The target is an LTD domain-containing protein from Amphimedon queenslandica, or possibly one domain of it.

Target sequence: MSSGGDLTLQVTLCETVNIPPYSELETLSSVNDFSSQVGDWLLEDSLLGSKRINATTARAIITPNSHVVVRLINPTDTPVTIYKSTRVASITKLPQVNLCGVSQSTAIP

Starting binder: SYWRVLIYRIHREERGGRVENYPVEYDIPFKTEAEARRALRRFKRNILGKPGRDVLSTTMVIIKDN

Backbone model:
Amino acid sequence: MSSGGDLTLQVTLCETVNIPPYSELETLSSVNDFSSQVGDWLLEDSLLGSKRINATTARAIITPNSHVVVRLINPTDTPVTIYKSTRVASITKLPQVNLCGVSQSTAIP
Amino acid sequence: SYWRVLIYRIHREERGGRVENYPVEYDIPFKTEAEARRALRRFKRNILGKPGRDVLSTTMVIIKDN
């Protein structure tokens, strides 16, 4: 079990959505296998590079919860449907070393 | 080279019993500048923060990569 220190959870849609061309949609999603966690997490897209789904999930910092609002963008001129239970994002825990008076934000290497 | 449209939005969201401002961002690749600029125009029309209390600002830029 080598994954205990670096946890990534999958995020799946709660409902089927249809995103109009060049449009954004916000929708509730489920964090799979969520257990009580503290601190900030980074939500990242897992749709980019998909052969079938031409949409992207916004990157955001979130507070951990069993459900999360994700934001999806359709960057094309045709409507995009994303079905319930599709994995659209993943979340990973952000390091806690950046608290209070110590900043990592001066450069994004 | 290719072109990226970055959309950077500041949201007001409740977190841990407080209302805080959180960045939300997209980074969308396009093969050509023309495609990126067309998409930028359409994004500004369609998703530039609809008037509302949960979106404080939206910035959209095009970046050219190598």

All structures and outcomes below are model predictions, and none comes from an experiment.

## Round 1: R42M

Binding with R42M is predicted to improve. Position 42, on the binder's helix, rests against the target's Tyr22 as either arginine or methionine. A flexible, uncharged side chain may suit that ring better. Contacts also shift along the binder's strands, where Val24 gains a backbone hydrogen bond to the target's Arg59 and Glu25 loses its salt bridge to it, so the cause may not be local. R42M is carried forward.

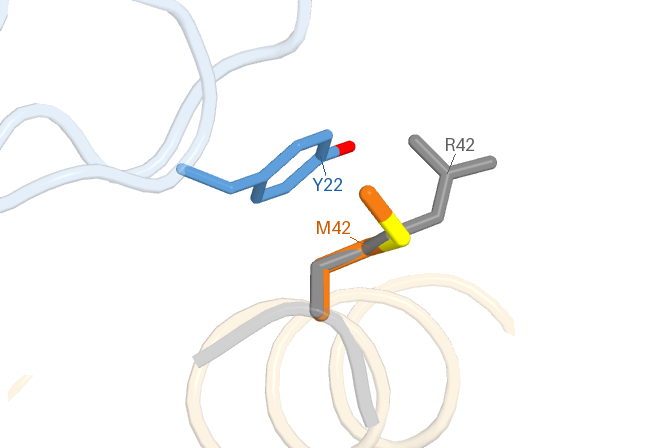
R42M beside the target's Tyr22, with the old side chain in gray, the new one in orange and target residues in blue. Dashes in these pictures mark polar contacts in a single prediction; the text follows the consensus of the predictions, so the two can differ.

## Round 2: Y26Q/R38M

With Y26Q/R38M, the binder is expected to bind the target far less readily. Tyr26, on the binder's second strand, hydrogen-bonds to the target's Glu24 and lies against Thr56, Thr57, Ala58 and Ile73. Glutamine hydrogen-bonds to Thr56 and the Ala58 backbone but keeps only the Ile73 packing, and the pose shifts. Helix position 38 only grazes the target's Tyr22 either way, so the lost ring is the likelier cause. Neither change is kept.

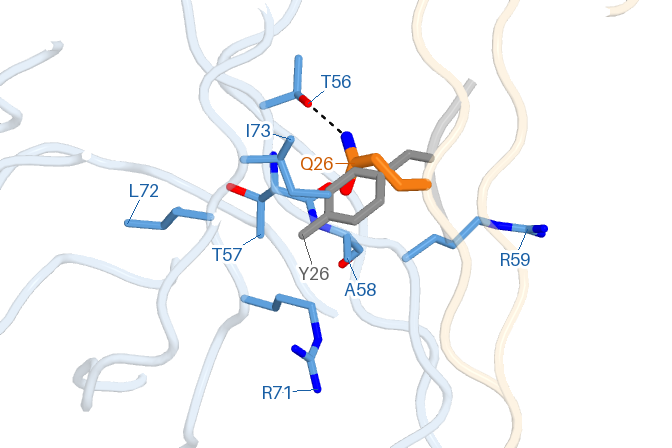
Y26Q among the target's Thr56 to Arg59 and Arg71 to Ile73.

## Round 3: I28Y

For binding the target, I28Y makes the binder far inferior to the best design so far in the prediction. Ile28, on the second strand, packs against the target's Ile73 and Pro75. Tyrosine keeps Pro75 but leaves Ile73 for Leu48 and Thr56, while the binder's Tyr26 loses Thr56. The long ring probably fits this hydrophobic patch less well than a compact, branched side chain. Ile28 stays.

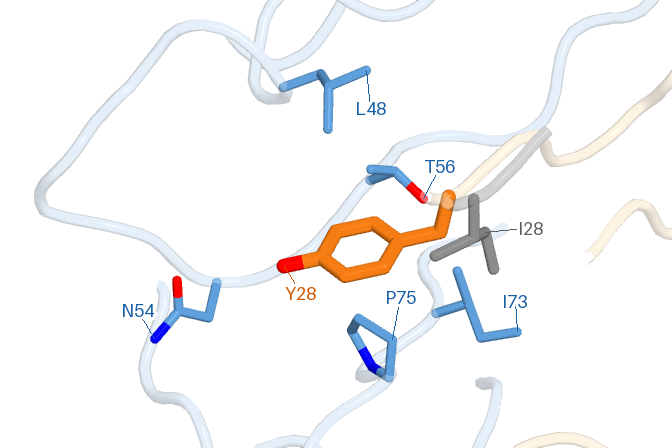
I28Y with the target's Leu48, Asn54, Thr56, Ile73 and Pro75.

## Round 4: R9T/V24T

Predicted binding improves with R9T/V24T. Arg9, on the binder's first strand, forms a salt bridge with the target's Glu24 but also sits near the like-charged Arg71; threonine makes no steady contact. On the second strand, Thr24 loses valine's backbone hydrogen bond to the target's Arg59 and only brushes the surface.

The binder's His11 and Tyr26 now pack against Arg71, and its Glu25 trades a salt bridge with Arg71 for one with Arg59. Relief of charge repulsion is a plausible explanation, though neither change is tested alone. Both are carried forward.

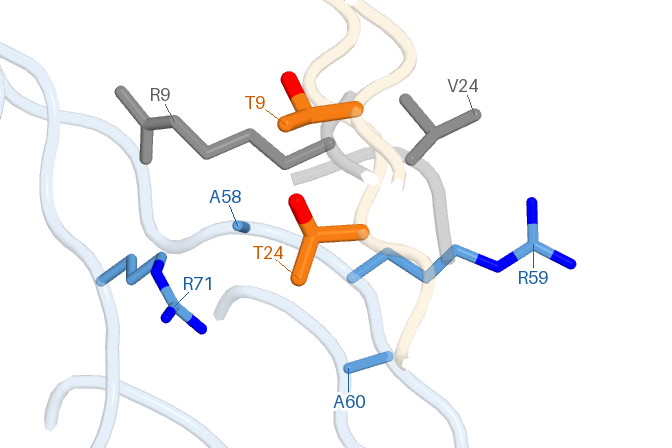
R9T/V24T near the target's Ala58, Arg59, Ala60 and Arg71, with the old binder laid onto the new pose.

## Round 5: H11G

After H11G, the binder is predicted to bind less readily. His11, on the first strand, lies against the target's Arg71, and glycine has no side chain to do so. The binder's Thr24 picks up contact with Arg71, apparently without making up the loss. Glycine may also loosen the strand. His11 stays.

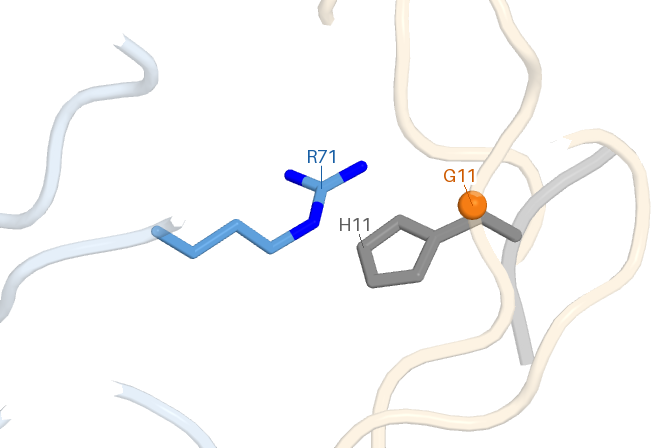
H11G beside the target's Arg71.

## Round 6: M42R/P51E

In modelled binding, M42R/P51E leaves the binder on par with the best design so far. Arg42 packs on the target's Tyr22 as methionine does, and loop position 51 has no steady contact before or after. The binder's Asn46 gains a hydrogen bond to the target's Ser23, while its Ile47 loses Ile73. Undoing round 1 costs nothing evident here, so methionine's advantage may depend on context, or P51E may offset its loss. Neither change is adopted.

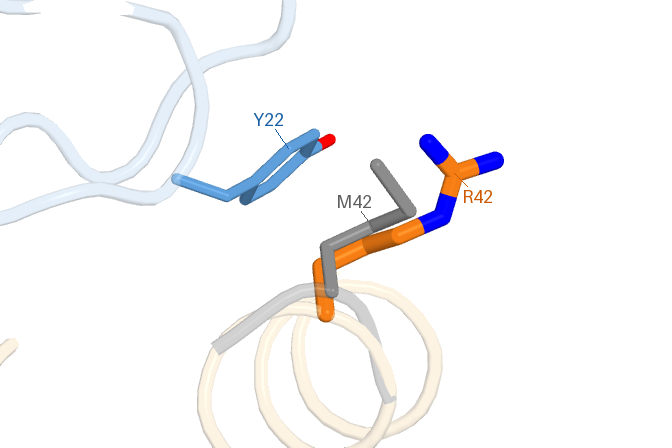
M42R against the target's Tyr22.

## Round 7: Y26Q/F43L

Computed binding worsens sharply with Y26Q/F43L. The pose shifts, and Gln26 abandons the tyrosine's site to hydrogen-bond with the target's Asn54 and the backbone of Gly49, Ser50 and Ile53. On the helix, Phe43 spans the target's Tyr22, Ile73 and Pro75, whereas leucine reaches only Pro75. The binder's Ile28 and Ile47 lose Ile73 as well. New polar contacts seem a poor substitute for aromatic packing, and both changes are dropped.

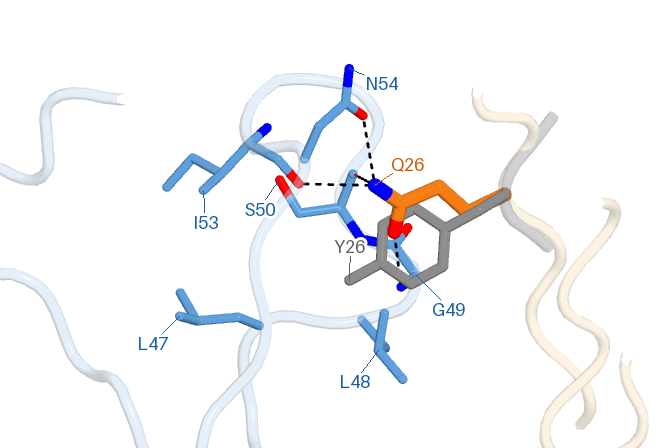
Y26Q near the target's Leu47 to Ser50, Ile53 and Asn54, with the old binder laid onto the new pose.

## Round 8: M42W/N46I

Carrying M42W/N46I, the binder is expected to bind less readily. Trp42 still lies against the target's Tyr22. A turn further along the helix, Asn46 hydrogen-bonds to the backbone of the target's Pro21 and Tyr22, which isoleucine's hydrocarbon side chain cannot do. That loss is the likelier cause, although tryptophan's bulk may contribute. The pair is set aside.

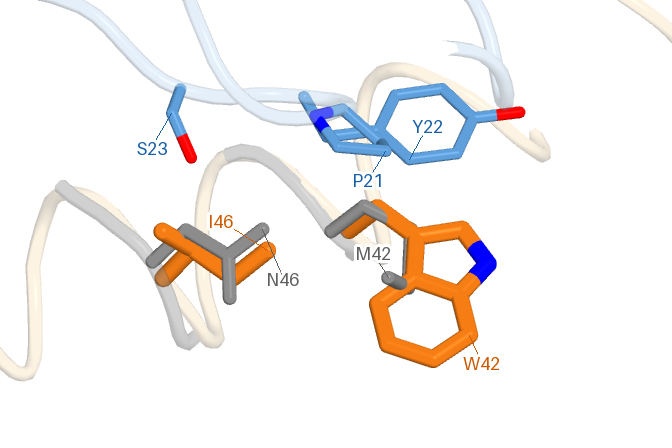
M42W/N46I with the target's Pro21, Tyr22 and Ser23.

## Round 9: P23A/F30L/M42F

For target binding, P23A/F30L/M42F is predicted to put the binder far below the best design so far. Position 23, on the second strand, only skims the target as either residue. Further along that strand, Leu30 loses phenylalanine's contact with the target's Pro75. Phe42 keeps Tyr22, but the binder's Asn46 loses its bond to Pro21, and its Ile47 loses the target's Glu24 and Ile73. The helix may be seated less well, though the blame cannot be divided. None is kept.

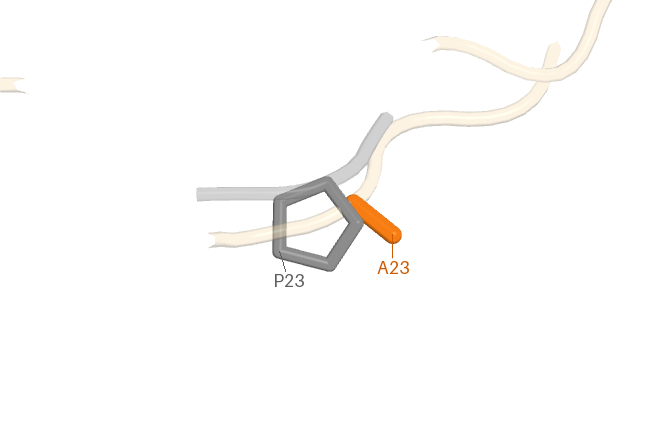
P23A, with no target residue close enough to be drawn.

## Round 10: A34R

Binding with A34R is predicted to hold. This helix position has no steady target contact as alanine or arginine, which probably explains the tolerance. A new salt bridge between the binder's Glu13 and the target's Arg71 brings no evident benefit. Ala34 stays.

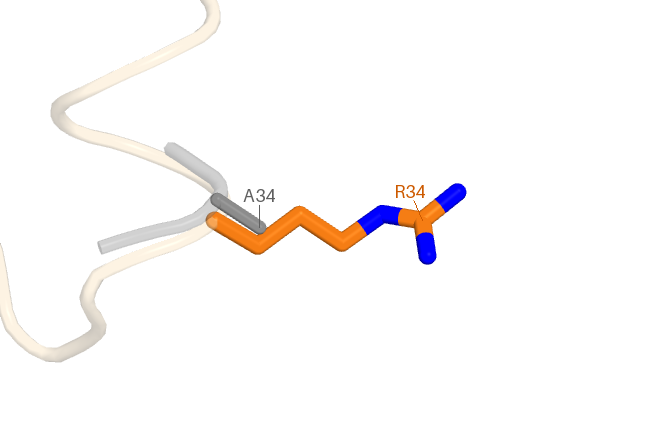
A34R, with no target residue near enough to show.

## Round 11: T24V/M42R

With T24V/M42R, the modelled binder binds far less readily. Val24 packs against the target's Arg71, which threonine only brushes, and Arg42 keeps the contact with Tyr22. These contacts do not explain the drop. Since Arg42 is tolerated alongside P51E in round 6, suspicion falls on valine or on the combination. Thr24 and Met42 stay.

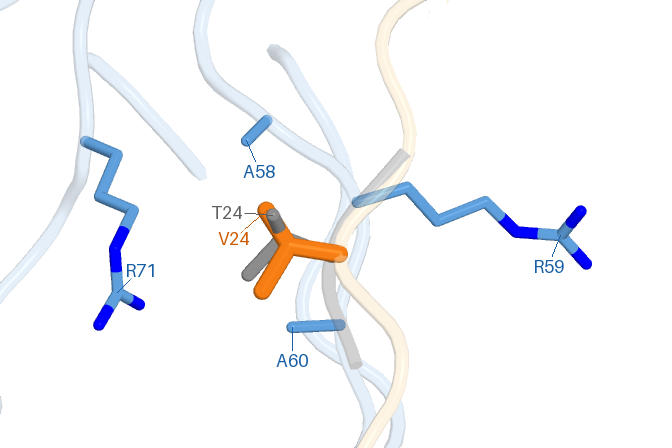
T24V near the target's Ala58, Arg59, Ala60 and Arg71.

## Round 12: P23A/P51Q/R53P

In predicted binding, P23A/P51Q/R53P makes the binder superior to the best design so far. Ala23 remains at the fringe, near the target's Arg59 to Ile61. In the loop after the helix, Gln51 now grazes the target's Glu24, and position 53 still has no steady contact. The binder's Thr24 gains packing on Arg71, while Tyr26 loses Thr56.

These small differences offer no clear explanation; moving the prolines may change how the strand and loop settle. P23A's presence here suggests that it is not by itself the trouble in round 9. All three changes are carried forward.

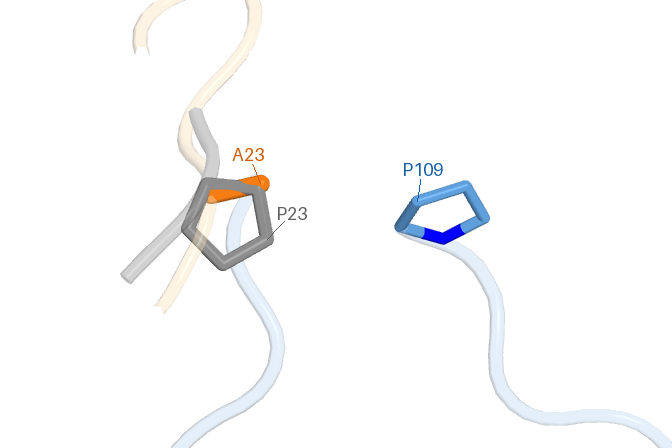
P23A with the target's Pro109.

## Round 13: T9W/M42I/N46V

Binding is computed to worsen greatly with T9W/M42I/N46V. Trp9 reaches the target's Arg71, but the binder's His11 and Thr24 lose it, as though displaced. Ile42 keeps the target's Tyr22, while the binder's Ala39 loses it. Val46, like isoleucine earlier, cannot hydrogen-bond to the backbone of Pro21 and Tyr22. Branching close to the backbone also makes isoleucine and valine less comfortable in a helix than methionine. Any of these could contribute, and the set is dropped.

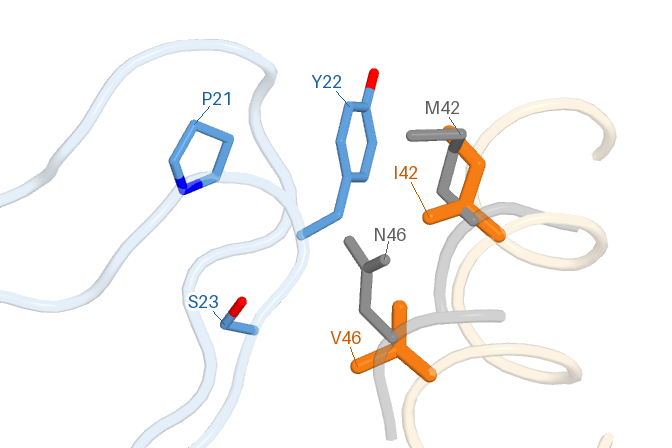
M42I/N46V with the target's Pro21, Tyr22 and Ser23.

## Round 14: E35A

After E35A, the binder is expected to bind as before. Neither side chain at this helix position touches the target steadily, so the charge seems dispensable. The binder's Thr9 gains contact with the target's Arg71 to no clear effect. Glu35 stays.

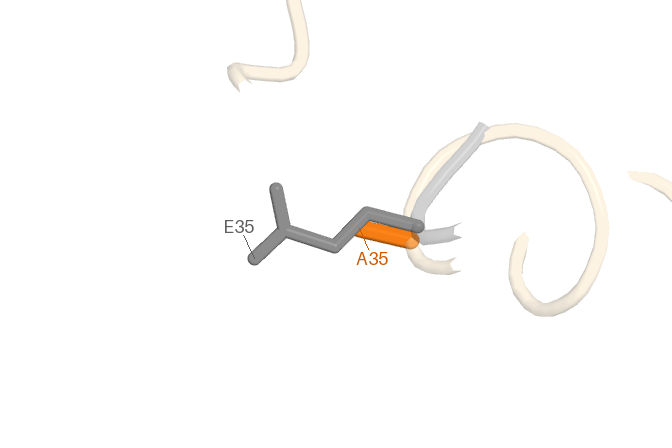
E35A, with no target residue within drawing range.

## Round 15: Y26E/R38M/Q51Y

For binding the target, Y26E/R38M/Q51Y leaves the binder far behind the best design so far in the prediction. No reliable pose emerges, so the new contacts are unknown. Arg38 and Gln51 are marginal beforehand, whereas Tyr26 is central. Glutamate there removes the ring and would bring a negative charge near the target's Glu24, making it the main suspect. None is kept.

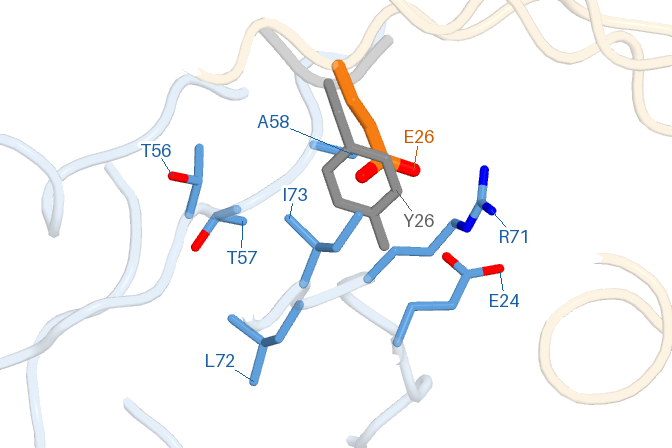
Y26E among the target's Glu24, Thr56 to Ala58 and Arg71 to Ile73, with the variant laid onto the earlier design's pose.

## Round 16: I62V

Predicted binding holds with I62V. This conservative change on the binder's third strand has no steady target contact before or after. Elsewhere, the binder's own Tyr22 gains a hydrogen bond to the target's Arg71, while Thr24 loses Arg71 and Tyr26 loses its bond to the Leu72 backbone. Ile62 stays.

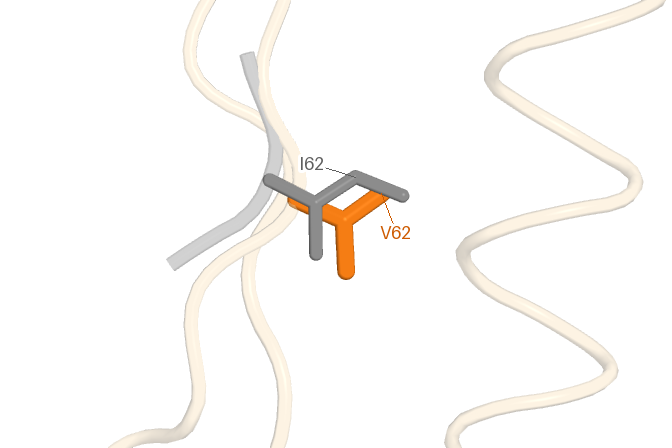
I62V, with no target residue close enough to appear.

## Round 17: K64R

With K64R, the binder is predicted to bind as readily as before. The change keeps a positive charge on the third strand, where neither residue makes steady contact with the target, and the interface is unaltered. Lys64 stays.

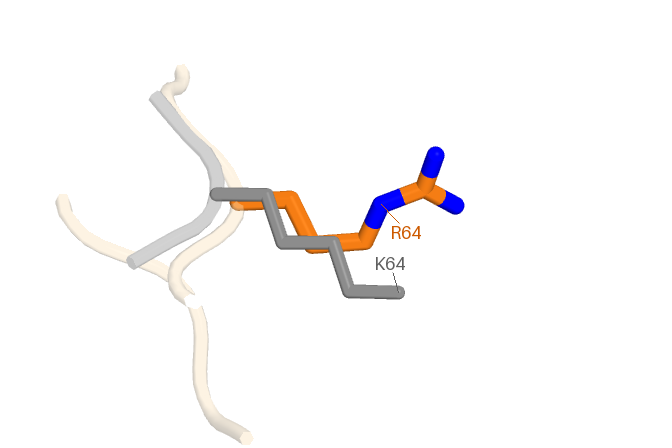
K64R, with no target residue near enough to be drawn.

## Round 18: A23L/A39L/F43N

In modelled binding, A23L/A39L/F43N makes the binder far inferior to the best design so far. Leu23 stays peripheral. On the helix, Leu39 keeps alanine's contact with the target's Tyr22 and adds Pro75, but Asn43 loses all of phenylalanine's packing on Tyr22, Ile73 and Pro75. A small polar residue probably leaves this hydrophobic patch poorly covered, though crowding by Leu39 cannot be excluded. The changes are dropped.

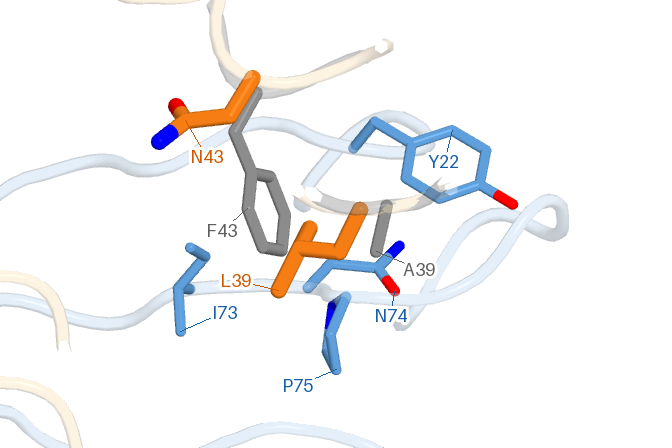
A39L/F43N with the target's Tyr22, Ile73, Asn74 and Pro75.

## The best design

The best design overall comes from round 12 and carries R9T/P23A/V24T/R42M/P51Q/R53P. It is predicted to bind far better than the start, with a confidently modelled interface.

Final binder: SYWRVLIYTIHREERGGRVENYATEYDIPFKTEAEARRALRMFKRNILGKQGPDVLSTTMVIIKDN

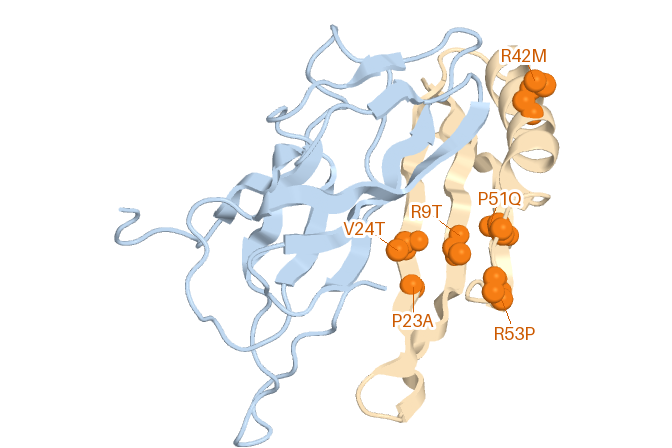
The whole final complex, with the target in pale blue, the binder in pale orange and side chains that differ from the start as orange spheres.

## What this target wants

Along the binder's second strand, the predictions favor tyrosine at 26, hydrogen-bonding to the target's Glu24 and Leu72 backbone and packing against Thr57, Ala58, Arg71 and Ile73. Compact Ile28 covers the target's Ile73 and Pro75, helped by Phe30 on Pro75 and Pro29 on Leu48. Glu25 pairs with the target's Arg59 through both backbone and charge. Beside the target's Arg71, they favor His11, with small, uncharged threonines at 9 and 24.

On the helix, they favor aromatic Phe43 across the target's Tyr22, Ile73 and Pro75, with Ala39 and flexible Met42 against Tyr22 and hydrophobic Ile47 against Ile73. Position 46 appears to need a hydrogen-bond donor such as asparagine for the target's backbone at Pro21 and Tyr22.

The predictions disfavor tyrosine at 28 and glycine at 11, each tested alone. On evidence from combined changes, they also disfavor glutamine or glutamate at 26, smaller residues at 30 or 43, branched hydrophobic residues at 46, tryptophan at 9 and a return to valine at 24. The changes tried at binder positions 34, 35, 62 and 64, off the interface, make little predicted difference.